# Minibinder edits against a bacterial flavodoxin-like domain-containing protein

Target sequence: MKVAILYSPKHQKLEESAKFLGRALEEQGHRAELLPFGQSDRSHNLRSYDFLYLGSVAEGIIGSKIPADVVEALKPYRGLEGIHSGAFLLKSAFGFGNTKGLTRLMGLLESQGSIVMDFQLIQRQSDCTALAKRLKR

Starting binder: SEYEKFTLEQVEALIAEAKVLKKMAKSQYNSIKGLKKAGKIPPKEADRMMEGYVDHVSELSALIKELEDIAARKRAEQQ

The two are predicted to dock like this:
């Protein structure tokens, strides 16, 4: 499958996780493209992709929130309606609410009309590998 | 295991987290199954995605079992 990975490049650990996920997807036989937010020289049309991952960090005291700039960063994108998608959330240090944060990230994908097919909390690179392996051809 | 160095409270929090994730994966499995039954997803595509959720549930079940074994040992050490 041709897979897009959307993430904020201002979070170094999130970008590292997105890059590792991309390599893990290619090891599974997919074509992965990294789409960091805020690149004005890239097409915002996602219709050419078969699958989309959206990655975020967790915010708030217990890590239950998604950064507002992730919501704003998605607005120029097109082709999200009907796309199959997955959410990945970087765990926070005090992440007791991270499952709620992950649910909110999935809800954001659903609000754009995408069909959420997978989700993952990311603490280590093996979490990216597990997520990639679940993407069936 | 990497979880042996955690406190009992931390292990119990991880169990609770993993159980929520397992419930989420089962809910998504049932959602895809419903879409397949309604004819809204091609059957082969639905089956591949449902297989992914079966794998996810299996991974979480194994993790929960490992964490519960660790918690039981730590409780016994506190007595």
């Amino acid at each position: 499958m041709k897979v897009a990975i959307l993430y904020s490049p201002k979070h170094q650990k999130l970008e590292e996780s997105a890059k590792f996920l991309g390599r893990a997807l290619e090891e599974q036989g997919h074509r992965a493209e990294l789409l960091p937010f805020g690149q004005s020289d890239r097409s915002h049309n996602l219709r050419s992709y078969d699958f989309l991952y959206l990655g975020s960090v967790a915010e708030g005291i217990i890590g239950s929130k998604i950064p507002a700039d992730v919501v704003e960063a998605l607005k120029p994108y097109r082709g999200l309606e009907g796309i199959h998608s997955g959410a990945f959330l970087l765990k926070s240090a005090f992440g007791f609410g991270n499952t709620k944060g992950l649910t909110r990230l999935m809800g954001l994908l659903e609000s754009q009309g995408s069909i959420v097919m997978d989700f993952q909390l990311i603490q280590r690179q093996s979490d990216c590998t597990a997520l990639a392996k679940r993407l069936k051809r | 295991s990497e979880y042996e160095k955690f406190t009992l409270e931390q292990v119990e929090a991880l169990i609770a987290e993993a159980k929520v994730l397992k419930k989420m994966a089962k809910s998504q499995y049932n959602s895809i199954k419903g879409l397949k039954k309604a004819g809204k997803i091609p059957p082969k595509e639905a089956d591949r995605m449902m297989e992914g959720y079966v794998d996810h549930v299996s991974e979480l079940s194994a993790l929960i079992k490992e964490l519960e074994d660790i918690a039981a040992r730590k409780r016994a050490e506190q007595q």

All structures and binding effects here were predicted by computation, and none was measured.

## A13S

After A13S, the binder was predicted to hold the target far more loosely than the starting design, the initial reference. In helix 1, A13 had rested against target F96. Serine kept that contact, but its hydroxyl may have suited the aromatic ring poorly. Binder Q28 also lost target M106.

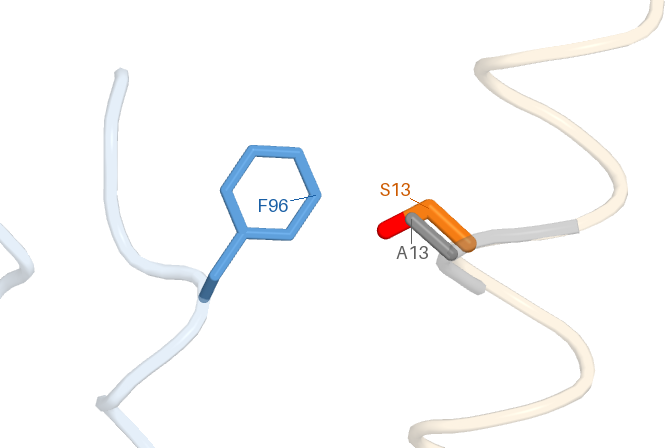
A13S beside target F96, with the old side chain gray, the new one orange and the target blue. Only one of the repeated predictions is pictured each time, with dashes for its possible hydrogen bonds; a bond that most other predictions lack is treated as absent in the text.

## E17D

With E17D, predicted affinity fell below that of the reference. Aspartate preserved the salt bridge from helix 1 to target K91 but touched target T99 instead of L121. Its shorter reach may have shifted the binder, since Q28, I32 and Y53 each lost a contact with the target.

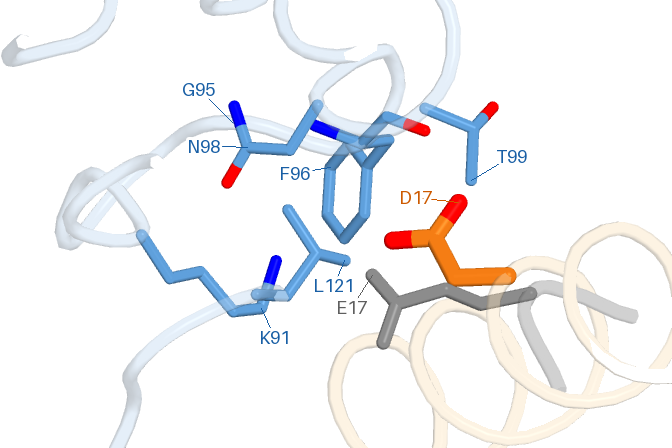
E17D among target K91, T99 and L121.

## E45L

Relative to the reference, E45L seemed to favor complex formation in the prediction. In helix 2, E45 had hydrogen-bonded to target H84. Leucine instead met target I115, as binder M49 now did, and this nonpolar packing may have outweighed losses elsewhere. The mutant became the reference.

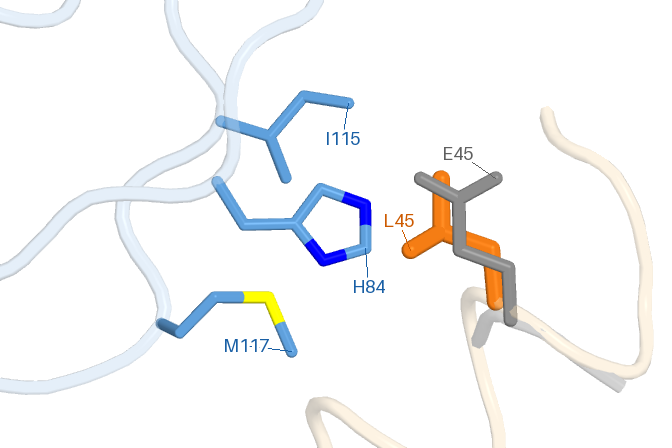
E45L near target H84, I115 and M117, with the old binder laid onto the new pose.

## Q28L

After Q28L, the modelled binder held on more tightly than the reference. In helix 1, Q28 had touched target M106. The pose shifted, and leucine lay along target V116, M117, D118 and F119, a largely hydrophobic stretch that plausibly suited it. Binder I32, I41 and P42 also reached target M117, I115 and H84, respectively. E45L+Q28L became the reference.

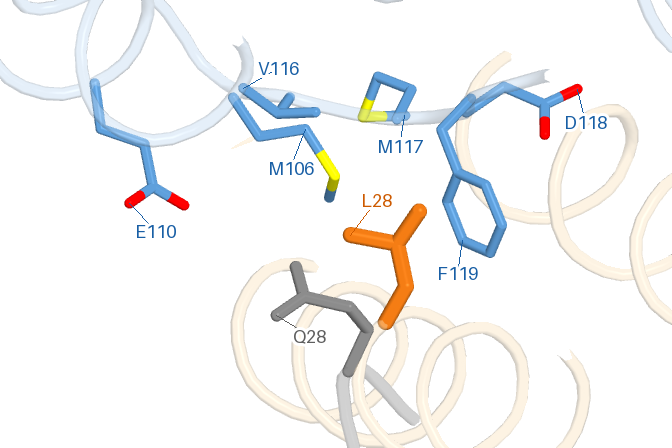
Q28L with target M106 and V116 through F119.

## D55Q

Consider D55Q: predicted affinity dropped far below that of the reference. In helix 2, D55 had leaned on target R134 and formed a salt bridge with target K136. Neutral glutamine only grazed R134, suggesting that this basic patch needed an acidic partner.

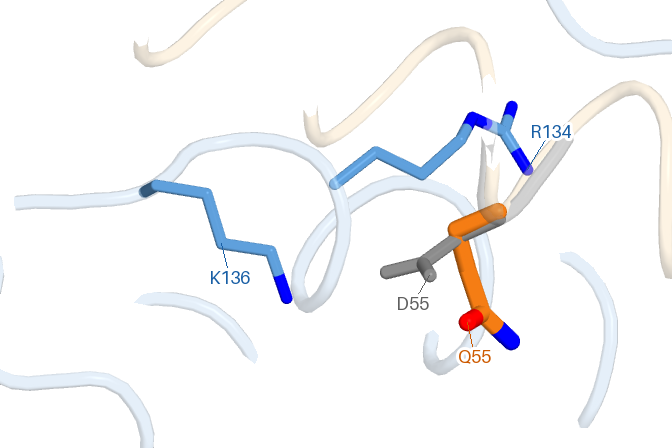
D55Q beside target R134 and K136.

## E17I

Relative to the reference, E17I was predicted to strongly disfavor complex formation. Glutamate had paired with target K91 and touched target L121. Branched, uncharged isoleucine could not supply that salt bridge, a possible cause, although the mutant could not be placed reliably.

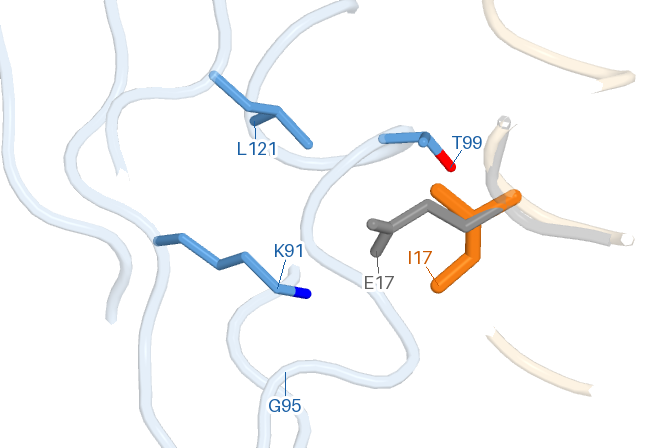
E17I laid onto the earlier pose, near target K91 and L121.

## H56M

After H56M, the binder was expected to hold on much more loosely than the reference. From helix 2, H56 had hydrogen-bonded to target D118 and nestled against target F119 and R134. The mutant's pose was uncertain, but losing both a ring and a hydrogen-bonding group probably mattered.

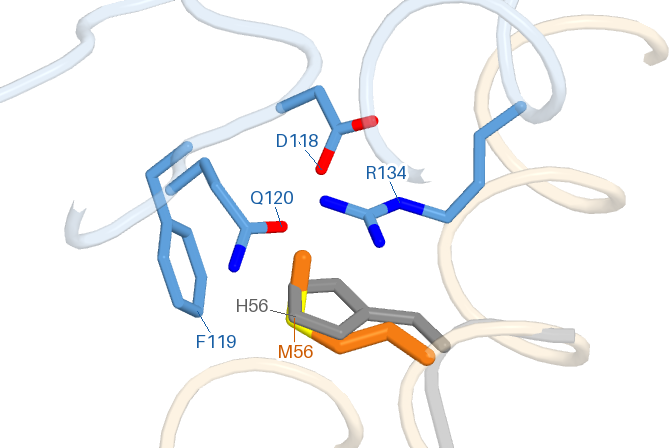
H56M laid onto the earlier pose, near target D118, F119 and R134.

## E17M

E17M sharply lowered computed affinity relative to the reference, and no dependable pose emerged. Methionine offered length and flexibility but, like isoleucine, no charge. This again pointed to the salt bridge with target K91, which the less damaging aspartate had kept.

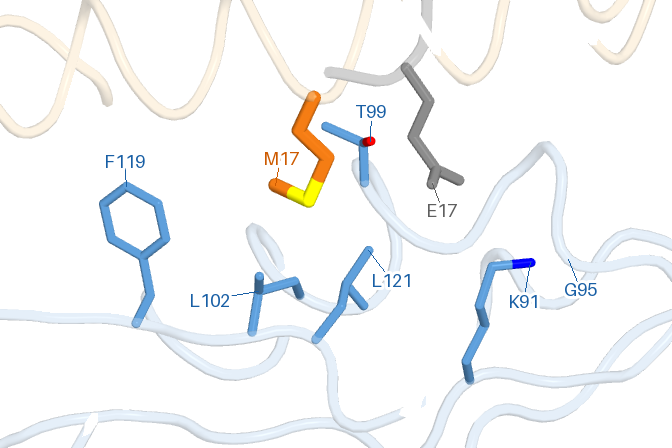
E17M among target K91, T99 and L121.

## E2N

Compared with the reference, E2N appeared to disfavor the modelled complex greatly. Near the binder's N-terminus, loop residue E2 had formed a salt bridge with target R124. Asparagine found no lasting partner, so a charged anchor may have been lost. Binder L28, L45 and E51 also shed contacts.

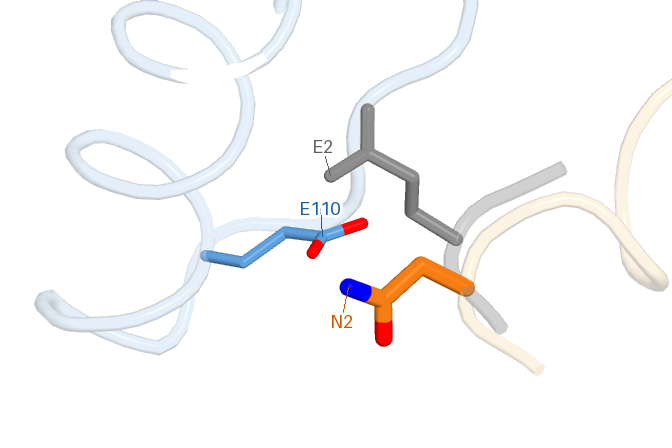
E2N with target E110, the old binder laid onto the new pose.

## D55E

After D55E, the predicted hold on the target was looser than in the reference. Glutamate retained the salt bridge to target K136 but lost the packing against target R134. The penalty was smaller than with glutamine, suggesting that charge helped and that the shorter aspartate fitted better.

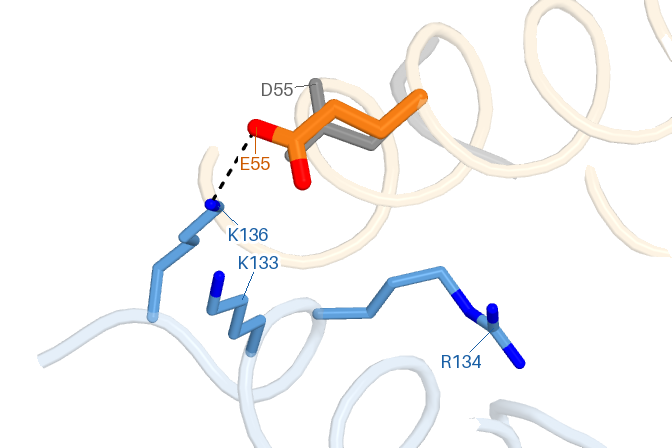
D55E beside target K133, R134 and K136.

## M24F

Consider M24F: modelled affinity fell far below that of the reference. In helix 1, M24 had fitted against target L102 and F119. A rigid ring may have been too bulky for a space that accepted flexible methionine, though there was no trustworthy pose to confirm this.

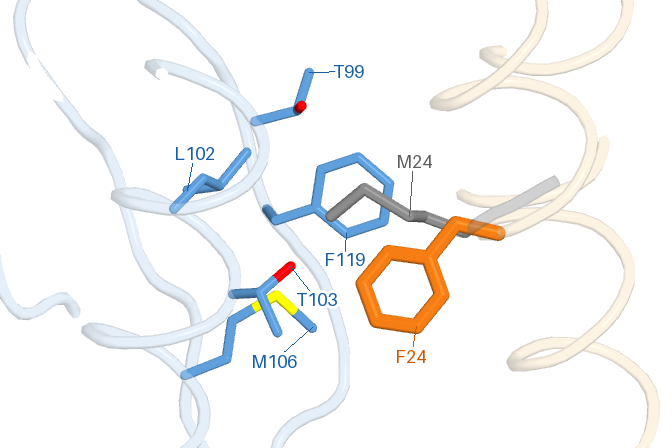
M24F laid onto the earlier pose, near target L102, M106 and F119.

## A25F

Relative to the reference, A25F was computed to make complex formation much less favorable. In helix 1, the small A25 had sat directly against target F119, probably leaving little room for a ring. The mutant's placement remained unresolved.

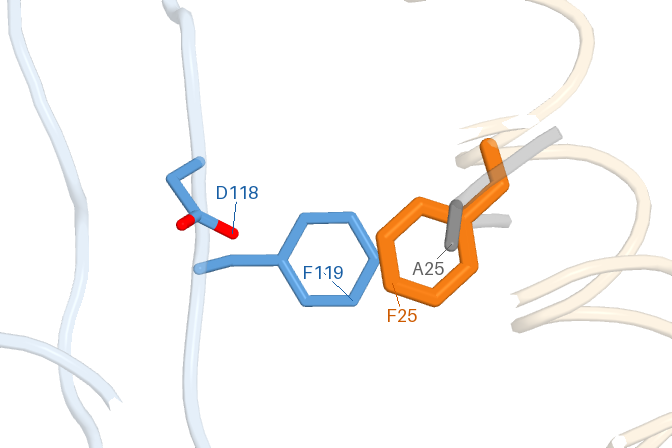
A25F beside target D118 and F119.

## L28R

After L28R, the binder was predicted to hold on about as tightly as the reference. Arginine left the target stretch from V116 to F119, touched target M106 and formed a salt bridge with target E110. The new interactions apparently offset those lost, and L28 was retained.

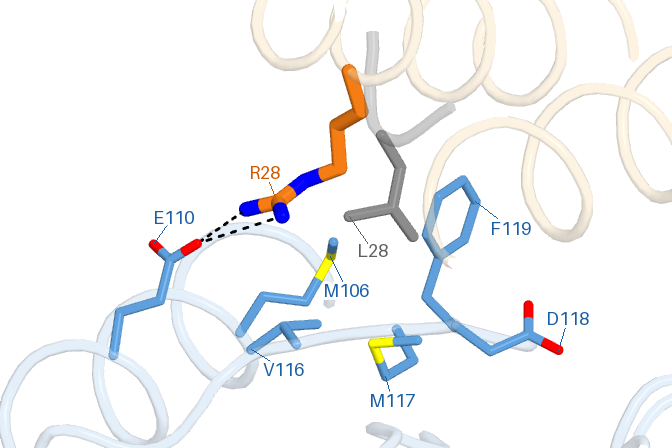
L28R with target M106, E110 and V116 through F119.

## G52A

G52A neither raised nor lowered predicted affinity appreciably. In helix 2, G52 had only brushed target R134 and K136. Alanine's methyl settled against R134, but binder I41, P42 and L45 lost contacts, perhaps cancelling the gain. The reference kept glycine.

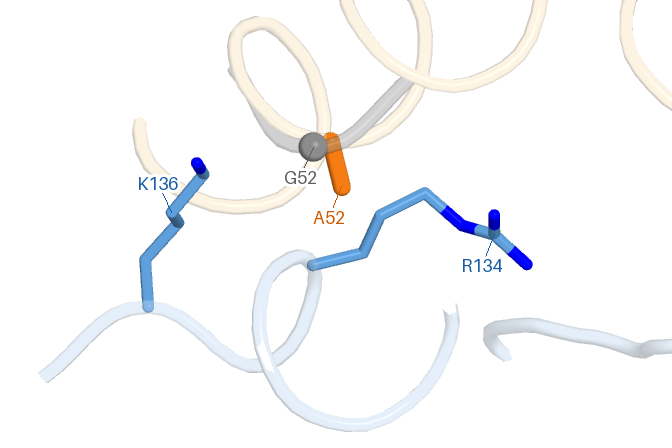
G52A beside target R134 and K136.

## R48G

Relative to the reference, R48G seemed to disfavor the predicted complex. In helix 2, R48 had stretched along target K136 and R137, whereas glycine scarcely reached the target. Lost packing was a likely cause, and glycine may also have made the helix less stable.

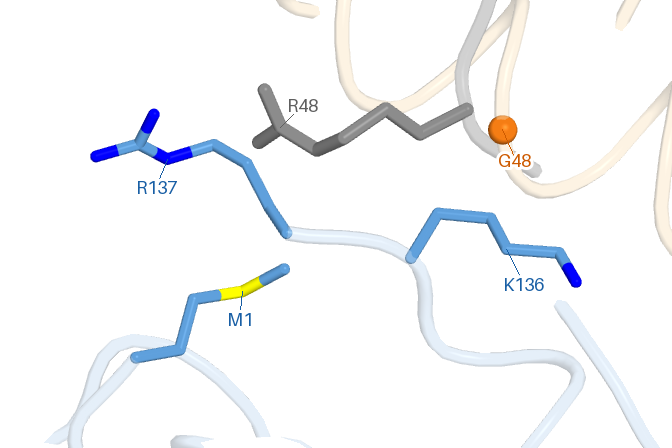
R48G near target M1, K136 and R137.

## G52Q

After G52Q, the computed hold was far looser than in the reference, and the binder had no well-defined placement. Since alanine had been tolerated here, glutamine was probably too large for the gap beside target R134 and K136.

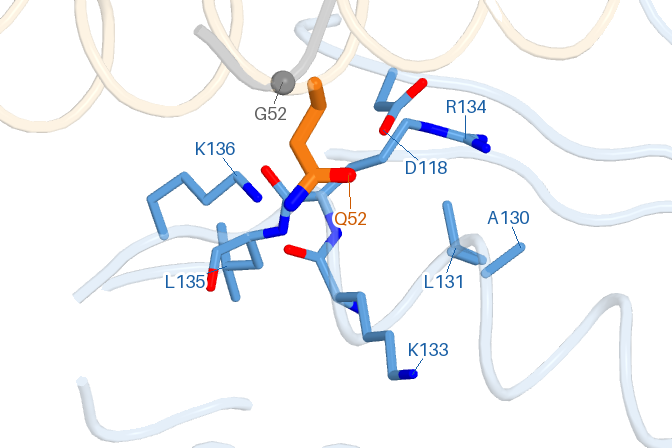
G52Q laid onto the earlier pose, near target D118, R134 and K136.

## L35W

With L35W, expected affinity stayed about level with the reference. In helix 1, L35 had made only glancing contact with target I115. Tryptophan covered both I115 and M117 of the target, while binder L28 lost target V116. The extra packing brought no evident advantage, and the edit was not kept.

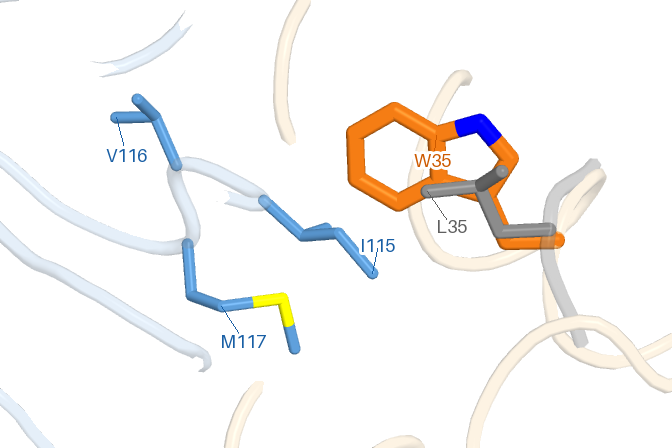
L35W beside target I115, V116 and M117.

## K33R

Relative to the reference, K33R seemed to leave modelled complex formation unaffected. Neither side chain at this helix 1 position engaged the target consistently, and both were positively charged, which probably explained the indifference. K33 stayed.

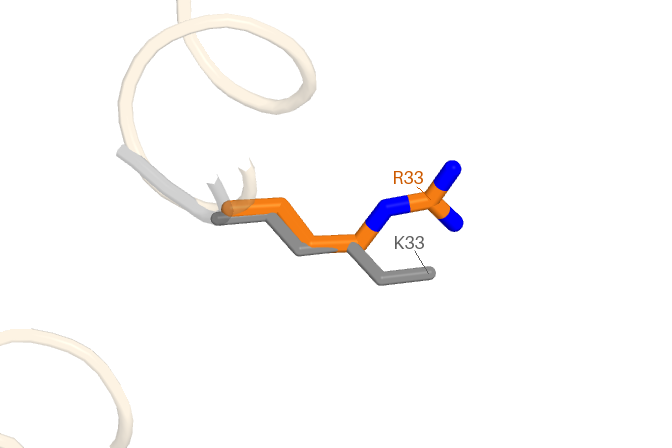
K33R, with no target residue near enough to draw.

## Y53R

After Y53R, the binder was predicted to hold the target more tightly than the reference. In helix 2, Y53 had contacted target M117 and D118 in the starting design but had no steady partner in the reference. Arginine hydrogen-bonded to the M117 backbone and lay against D118, forming a salt bridge with it. These gains apparently outweighed the nearby positive charge of target R134, and the edit was kept.

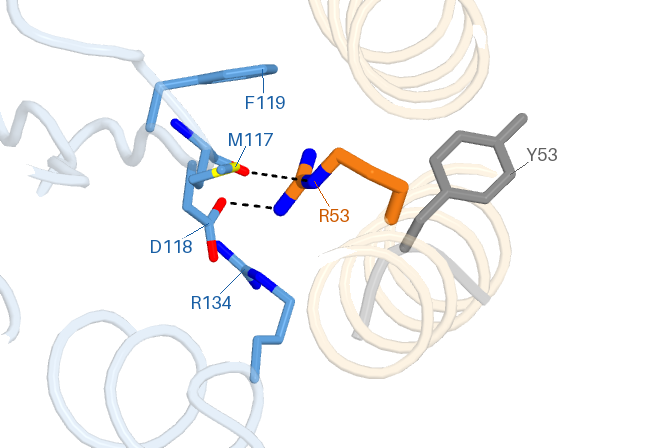
Y53R among target M117, D118, F119 and R134.

## What the predictions favored

The best design was E45L+Q28L+Y53R, with a confidently modelled interface and far better predicted binding than the start.

Final binder: SEYEKFTLEQVEALIAEAKVLKKMAKSLYNSIKGLKKAGKIPPKLADRMMEGRVDHVSELSALIKELEDIAARKRAEQQ

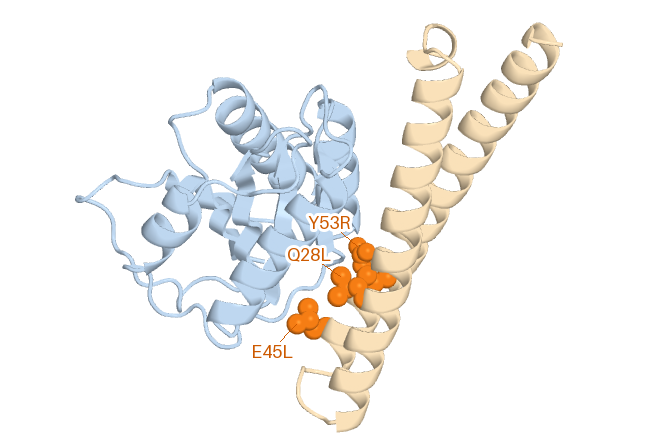
The final complex, with the target pale blue, the binder pale orange and side chains that differ from the start as orange spheres.

The predictions favored a hydrophobic center of closely fitting side chains. Binder L21, M24, A25 and L28 gathered around target F119, while binder I32, I41 and M49 covered target M117. Leucine outperformed glutamine at binder position 28, where arginine did about equally well through different contacts. Leucine also outperformed glutamate at position 45, although it finally rested on target H84 rather than I115.

Around this center, the predictions favored complementary charges: binder E2 with target R124, E17 with target K91, and D55 with target K136. Length appeared to matter too, with glutamate preferred at 17 and aspartate at 55. Binder E59 paired with target R134 but was never varied. Helix 2 also did best with R53 facing target D118, H56 against target F119 and R134, and the long R48 along the end of the target chain.

The edits to avoid, by these predictions, were neutralizing binder E2, E17 or D55, replacing H56 with methionine, cutting R48 back to glycine, and placing bulky side chains at 24, 25 or 52.